How does a small protein grip a surface built largely of beta strands, where oily and aromatic side chains lie among charged ones? It has to cover nonpolar surface while finding partners for any polar groups it takes out of water. The target here is a Calx-beta domain-containing protein from Flavobacteriales, possibly a single domain of it, and the binder is a 64-residue minibinder.

Target sequence: MFNEYAIKVENKKHLKVKTINVNIVTFEVKGSATLIFDIQNASNGFPDDKKSLTNETLKLTINKNDIKNNKVSLDISDKNIWTNEDFFVLVRVEESLNGKLYFGGNIFAFSKNTYYRNYFGEWKKYSTGEPSINVDVQIEK

Starting binder: LRIDLDEPGKEIVEVEIDRDDDDPDKLEITVEYDDGLVLIIIIIYTPGGVIVIAIRAFKADAAN

Co-folded model of the target and the binder:
């Protein structure tokens, strides 16, 4: 079972990650769900857990009322996550999930930027589609 | 109405068919595949014909 997705963001600029955005199209969960994020620089074209840019676990606990227009967001501006390399935005759900949670997809099904794994397993390219996981960034001039 | 649910290189692990009592002309079929792909098929019966909408979604469940 695959339970972690990563979206590659190609980058050569000095940028700060401000906000992580996720689209959720199905939320049939008893109580709340907790999303766990990470931001990692690339190694050989894949995410690398040893190149995490976070000093703390990034969590977002949501219930149905938190989802507006099929979207939830986590503002991480105060975590000061800077990079000047290609990076990945990782998302998984905390194992306490009780129910069904489905991410929406991007309409551009030909993206080569999606990766997936079993939790702590090896990353594989995900050729079937692209979960709608993205970031707002601040670019330093 | 025939809908091909086969996806090359994947196996179906669950199929669910739902009908909302408040919208009896609408049928929702959810197909989960073994790699986290979810196909959501919405069938709407109208006097003019049948509308089929297919949405690709991605399972966020943790393994137990």

All structures and binding outcomes described here are computed predictions, not measurements. Each design is made from the best one so far, the incumbent, and compared with it. Edits always refer to binder residues.

Q: The starting binder has no reliable placement on the target, so its contacts are unknown. What happens with E14N in its first strand and F58R in its fourth?

A: The design is a poorer predicted binder and is dropped. It removes a negative charge and trades an aromatic ring for a flexible cation, but its placement is also uncertain, so no contact explains the loss.

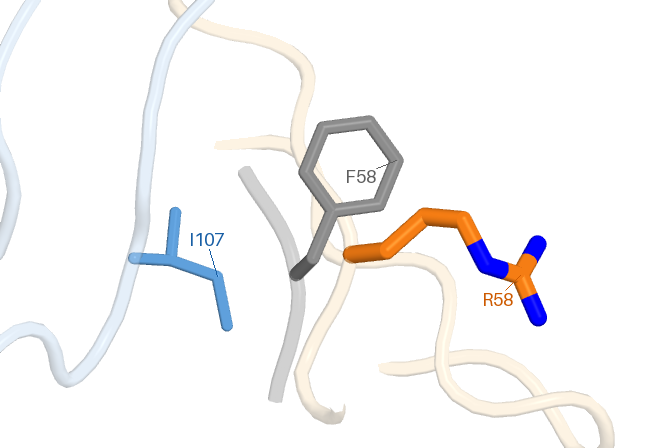
F58R near target I107, with the old binder laid onto the new pose, the old side chain in gray, the new one in orange and the target residue in blue. Here and below, any dashes link polar atoms that lie close in one sampled model; the text goes by what most predictions agree on, which may be fewer bonds.

Q: What about E14M together with L37D, in the third strand?

A: The pair is predicted to impair binding, and the start remains the incumbent. No dependable pose emerges. Aspartate generally suits a strand less well than leucine, which might contribute.

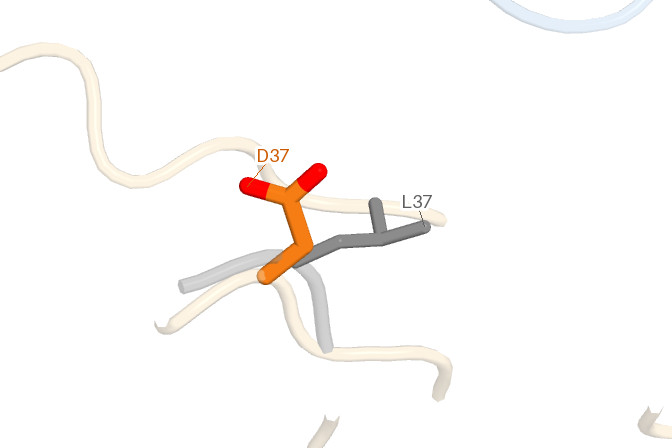
L37D, with the old binder laid onto the new pose and no target residue close enough to draw.

Q: T30L in the second strand and A60Y in the fourth both add bulk. How do they fare?

A: They underperform in silico and are discarded. Tyrosine needs far more room than alanine, but with the binding geometry unresolved, crowding is only a guess.

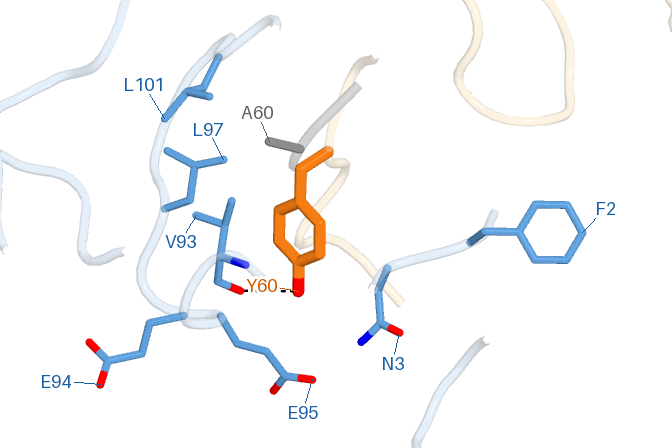
A60Y among target residues including F2, N3, V93 and L101.

Q: G36W puts a large ring in a binder loop, while F58L takes a ring off the fourth strand. What follows?

A: The modelled interaction gets weaker, so neither edit is kept. The binder still has no settled position, and the effect of losing a flexible glycine cannot be separated from that of losing phenylalanine.

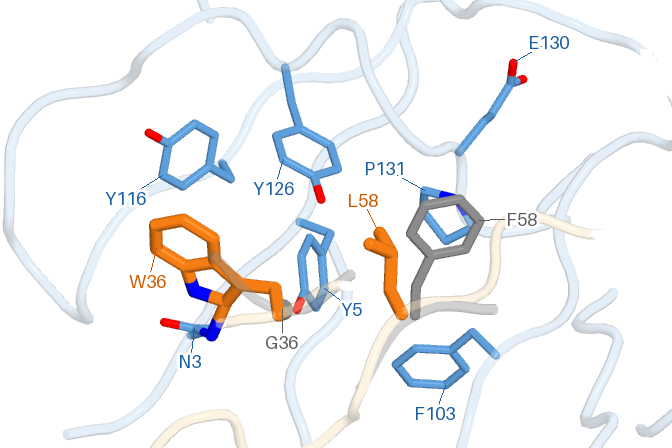
F58L and G36W, with target residues including Y5, F103, Y116, Y126 and P131.

Q: What if a loop lysine is neutralized by K10N, and F58A cuts the phenylalanine back to a methyl group?

A: This design is inferior by the score and is set aside, again without a trustworthy pose. Arginine, leucine and alanine at binder position 58 have all appeared in poorer designs. That suggests the ring is useful, though each came with a second edit.

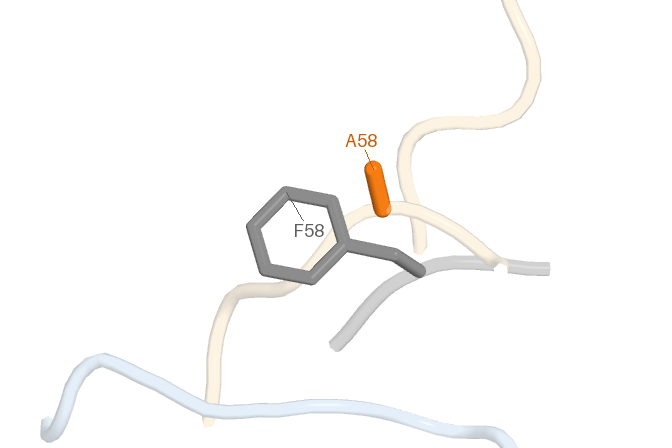
F58A, with the old binder overlaid on the new pose and no target residue within drawing range.

Q: How does the binder respond to L37Y in the third strand and A57D in the fourth?

A: Predicted binding declines, and the start stays in place. Both edits bring polar groups to nonpolar positions, but the placement is too doubtful to show what they meet.

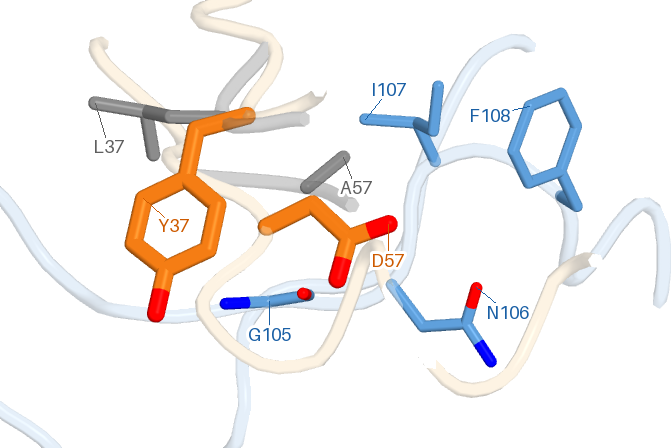
A57D and L37Y near target G105, N106, I107 and F108, with the old binder laid onto the new pose.

Q: What does D61H, in the fourth strand, do by itself?

A: Predicted binding is essentially unchanged, and the edit is not adopted. Replacing this acid with histidine is not enough to settle the binder on the target.

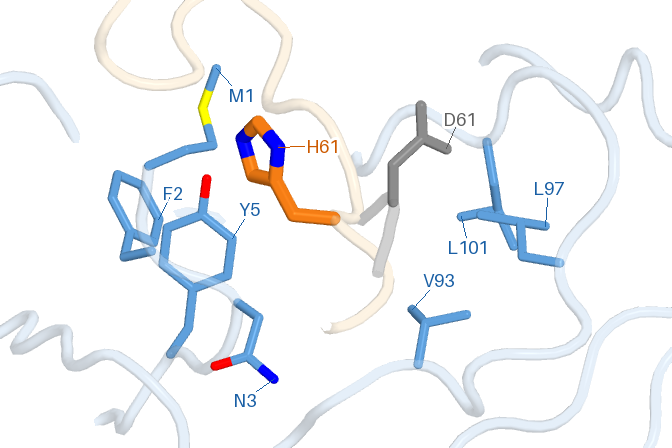
D61H with target residues including M1, F2, V93 and L101.

Q: D18R and E28R turn acids in the binder's first and second strands into bases. Neither acid has a known partner. What is the result?

A: The design is a better predicted binder and becomes the incumbent. A credible pose now appears, in which binder R18 forms a salt bridge with the target's E28, while the binder's own R28 makes no lasting contact. The salt bridge is a plausible reason for the gain, but reducing the charge of a very acidic binder may also help, and neither edit is tested alone.

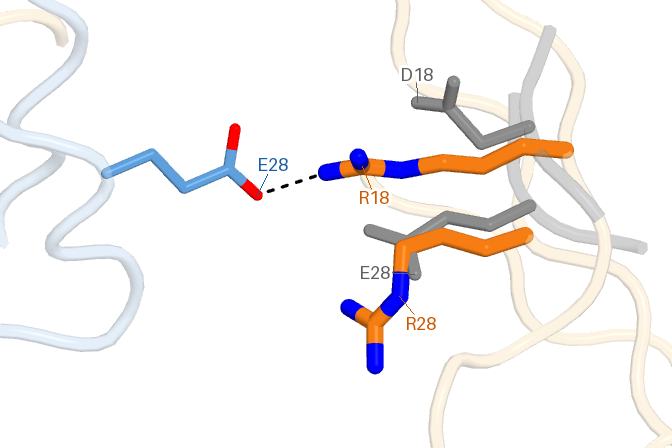
Binder edits D18R and E28R, shown with the target's E28.

Q: Binder A57 grazes target V25, Y102 and F103. Binder K59 rests on Y102 and has a backbone hydrogen bond to target Y5. What do A57G and K59E change?

A: By the score, very little, so the incumbent stands. G57 still brushes V25 and F103, and E59 keeps both of the lysine's interactions. A backbone bond can survive a charge reversal, which may explain the tolerance. Nearby packing shifts, with binder R56 and F58 reaching target I107 and F58 leaving Y5.

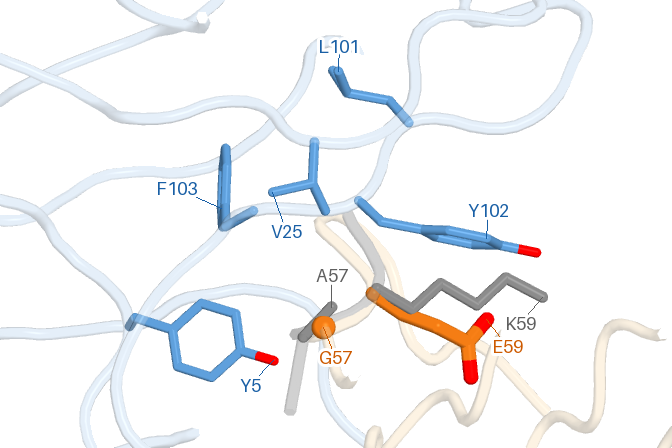
K59E and A57G with target Y5, V25, L101, Y102 and F103.

Q: Binder V38, in the third strand, lies against target Y102. Binder A60 nestles among target V93, L101 and F103 and pairs its backbone with that of L101. What comes of V38M and A60T?

A: The modelled interaction gets far weaker, and both edits are rejected. The binder no longer has a definite position. Threonine's branched, polar side chain may not fit the hydrophobic space around the alanine, a reading consistent with the earlier A60Y design. The longer methionine could also be responsible.

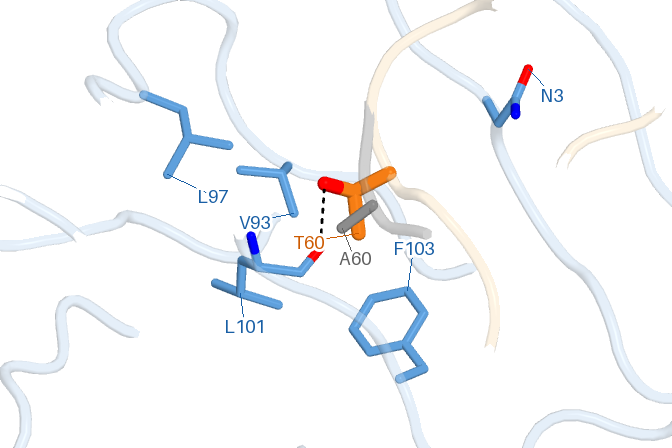
A60T with target N3, V93, L97, L101 and F103.

Q: In the fourth strand, binder R56 hydrogen-bonds to the backbone of target T128. How does R56P compare?

A: It is predicted to improve binding and is carried forward. P56 sits against target I107, while the arginine's hydrogen bond and binder K10's contact with T128 are lost. As a lone edit, the proline earns the credit. Arginine also reached I107 in the A57G and K59E design without a net gain, so proline's compact nonpolar ring or its stiffer backbone may matter more than contact alone.

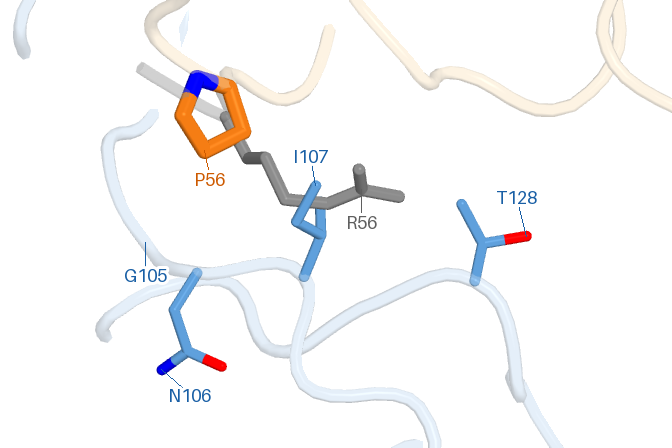
R56P with target G105, N106, I107 and T128.

Q: Near the binder's C terminus, A63 only skims target M1. What does A63P do?

A: The modelled interaction holds level, and alanine is retained. Proline makes the same faint contact with M1, so it probably buries little extra surface.

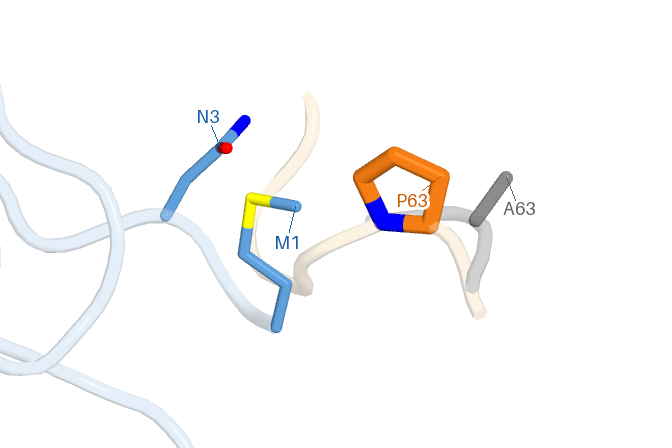
A63P beside target M1 and N3.

Q: Binder G36 lightly touches target Y5 and Y126, and binder A62 leans on target M1 and F2. What is the effect of G36V with A62E?

A: This design outperforms the incumbent in silico and replaces it. V36 packs against target N3, Y5, Y116 and Y126. E62 pairs backbone to backbone with M1, and both touches and hydrogen-bonds to N3. Elsewhere, binder D35 gains a hydrogen bond to Y126, binder E32 takes over from E16 in a salt bridge with target K100, and E16 no longer sits close to the like charge of target E28.

Valine plausibly fills space among the tyrosines that glycine leaves empty. The earlier tryptophan may have been too large, though it came with F58L on a different background. Here too, the gain cannot be assigned to one edit.

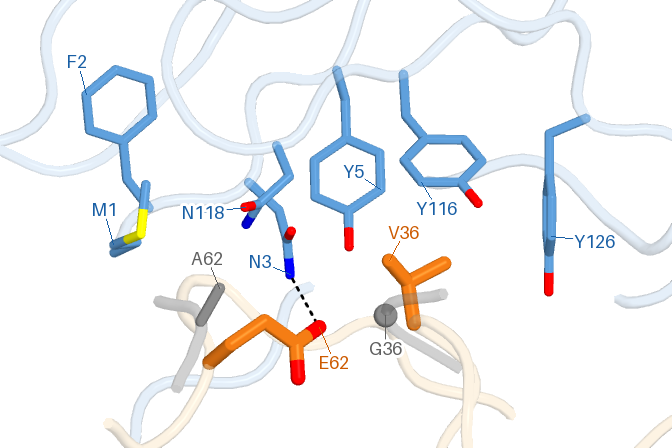
A62E and G36V with target residues including M1, N3, Y5, Y116 and Y126.

Q: Binder I40, in the third strand, makes glancing contact with target V25, T26 and Y102, as does binder D61 with target M1, F2, N3, L97 and G99. How do I40V and D61Y fare?

A: Together they give a poorer predicted binder, which is not kept. Y61 packs against target F2, V93 and E95 and pairs with the backbone of L101, while V40 retains only a light touch on T26. Binder E32 loses its bonds to target K100 and Y102, although other polar contacts form, including a salt bridge from binder R28 to target E28. Shortening the isoleucine may cost some packing, but the contacts do not clearly explain the decline.

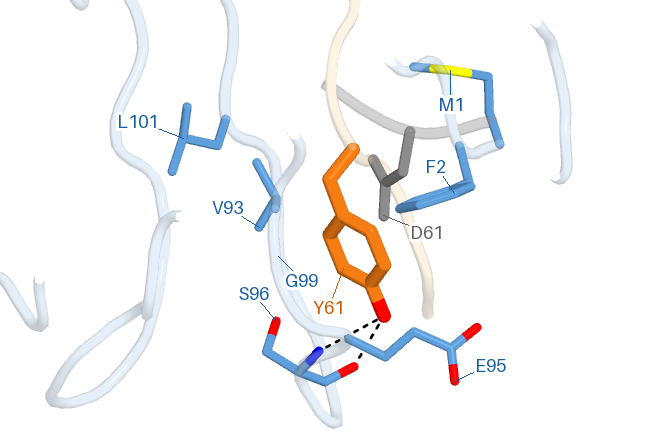
D61Y, made alongside I40V, with target residues including F2, V93, E95 and L101.

Q: Binder E7 lies in a loop with no persistent target partner. What happens when E7I accompanies D61Y?

A: The design is superior by the score, and both edits enter the incumbent. I7 just reaches target I107 and T128. Y61 makes the same contacts as in the previous design, and binder E32 again loses its bonds. As before, binder D34 and D35 gain hydrogen bonds to target Y126 and N3, respectively.

Since the tyrosine behaves alike in both designs, the difference probably lies in keeping I40, replacing the acid at position 7, or both. Neither design shows what D61Y does alone.

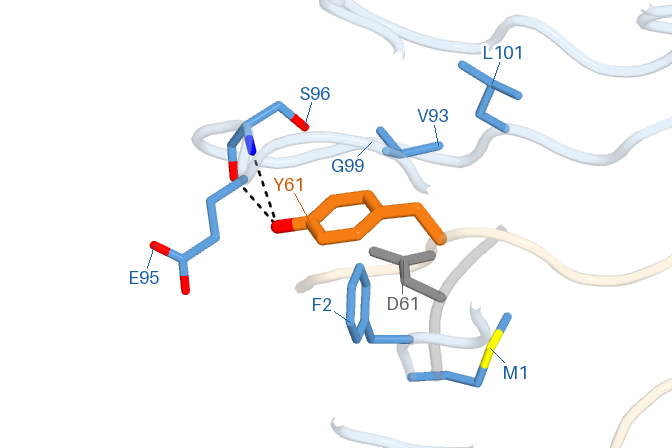
D61Y, made alongside E7I, with target residues including F2, V93, E95 and L101.

Q: Binder D25 is another loop acid without a regular target contact. What does D25N bring?

A: Predicted binding stays about the same, and the edit is left out. N25 finds no steady partner either, suggesting that this charge matters little to the interface.

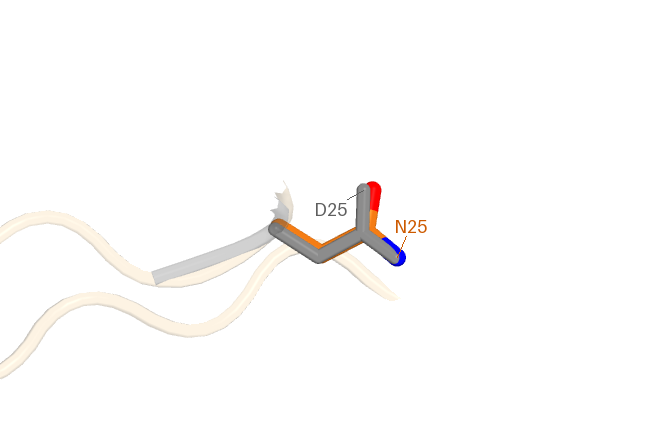
D25N, with no target residue near enough to be shown.

The best design overall carries E7I, D18R, E28R, G36V, R56P, D61Y and A62E. It is a far better predicted binder than the start, with a confidently modelled interface.

Final binder: LRIDLDIPGKEIVEVEIRRDDDDPDKLRITVEYDDVLVLIIIIIYTPGGVIVIAIPAFKAYEAN

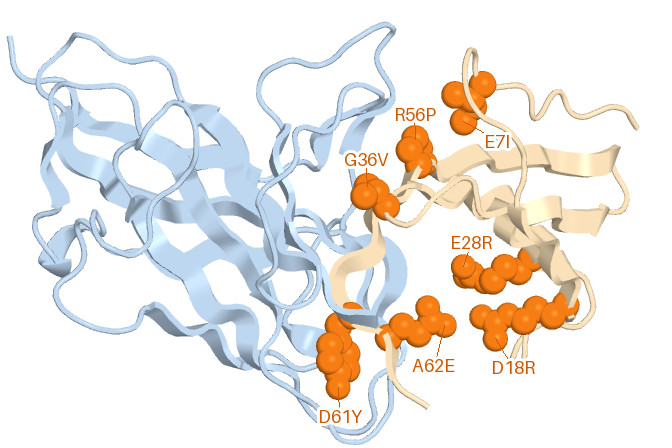
The final complex, with the target in pale blue, the binder in pale orange and side chains that differ from the start as orange spheres.

For this target, the predictions favor a binder whose fourth strand pairs with the target's backbone. Binder F58 bonds in this way to target F103, A60 to N3 and L101, Y61 to L101, E62 to M1, and A63 to G99.

Along that strand, the favored side chains are proline at 56 against target I107, phenylalanine at 58 over target G104, G105 and G129 to P131, and a small alanine at 60 against target L101 and F103. Tyrosine at 61 covers target F2 and V93, and glutamate at 62 ends up bonding to target K100 and Y102. Beyond the strand, the predictions favor a modest hydrophobic residue at 36 among the target's tyrosines, a positive charge at 18 facing target E28, and retention of the binder's nonpolar L37, V38 and I40.

They argue against removing the ring at 58, enlarging 60 or making 37 polar. Those warnings rest on paired edits, as does every gain except that of R56P, so they are best treated as leads for further designs.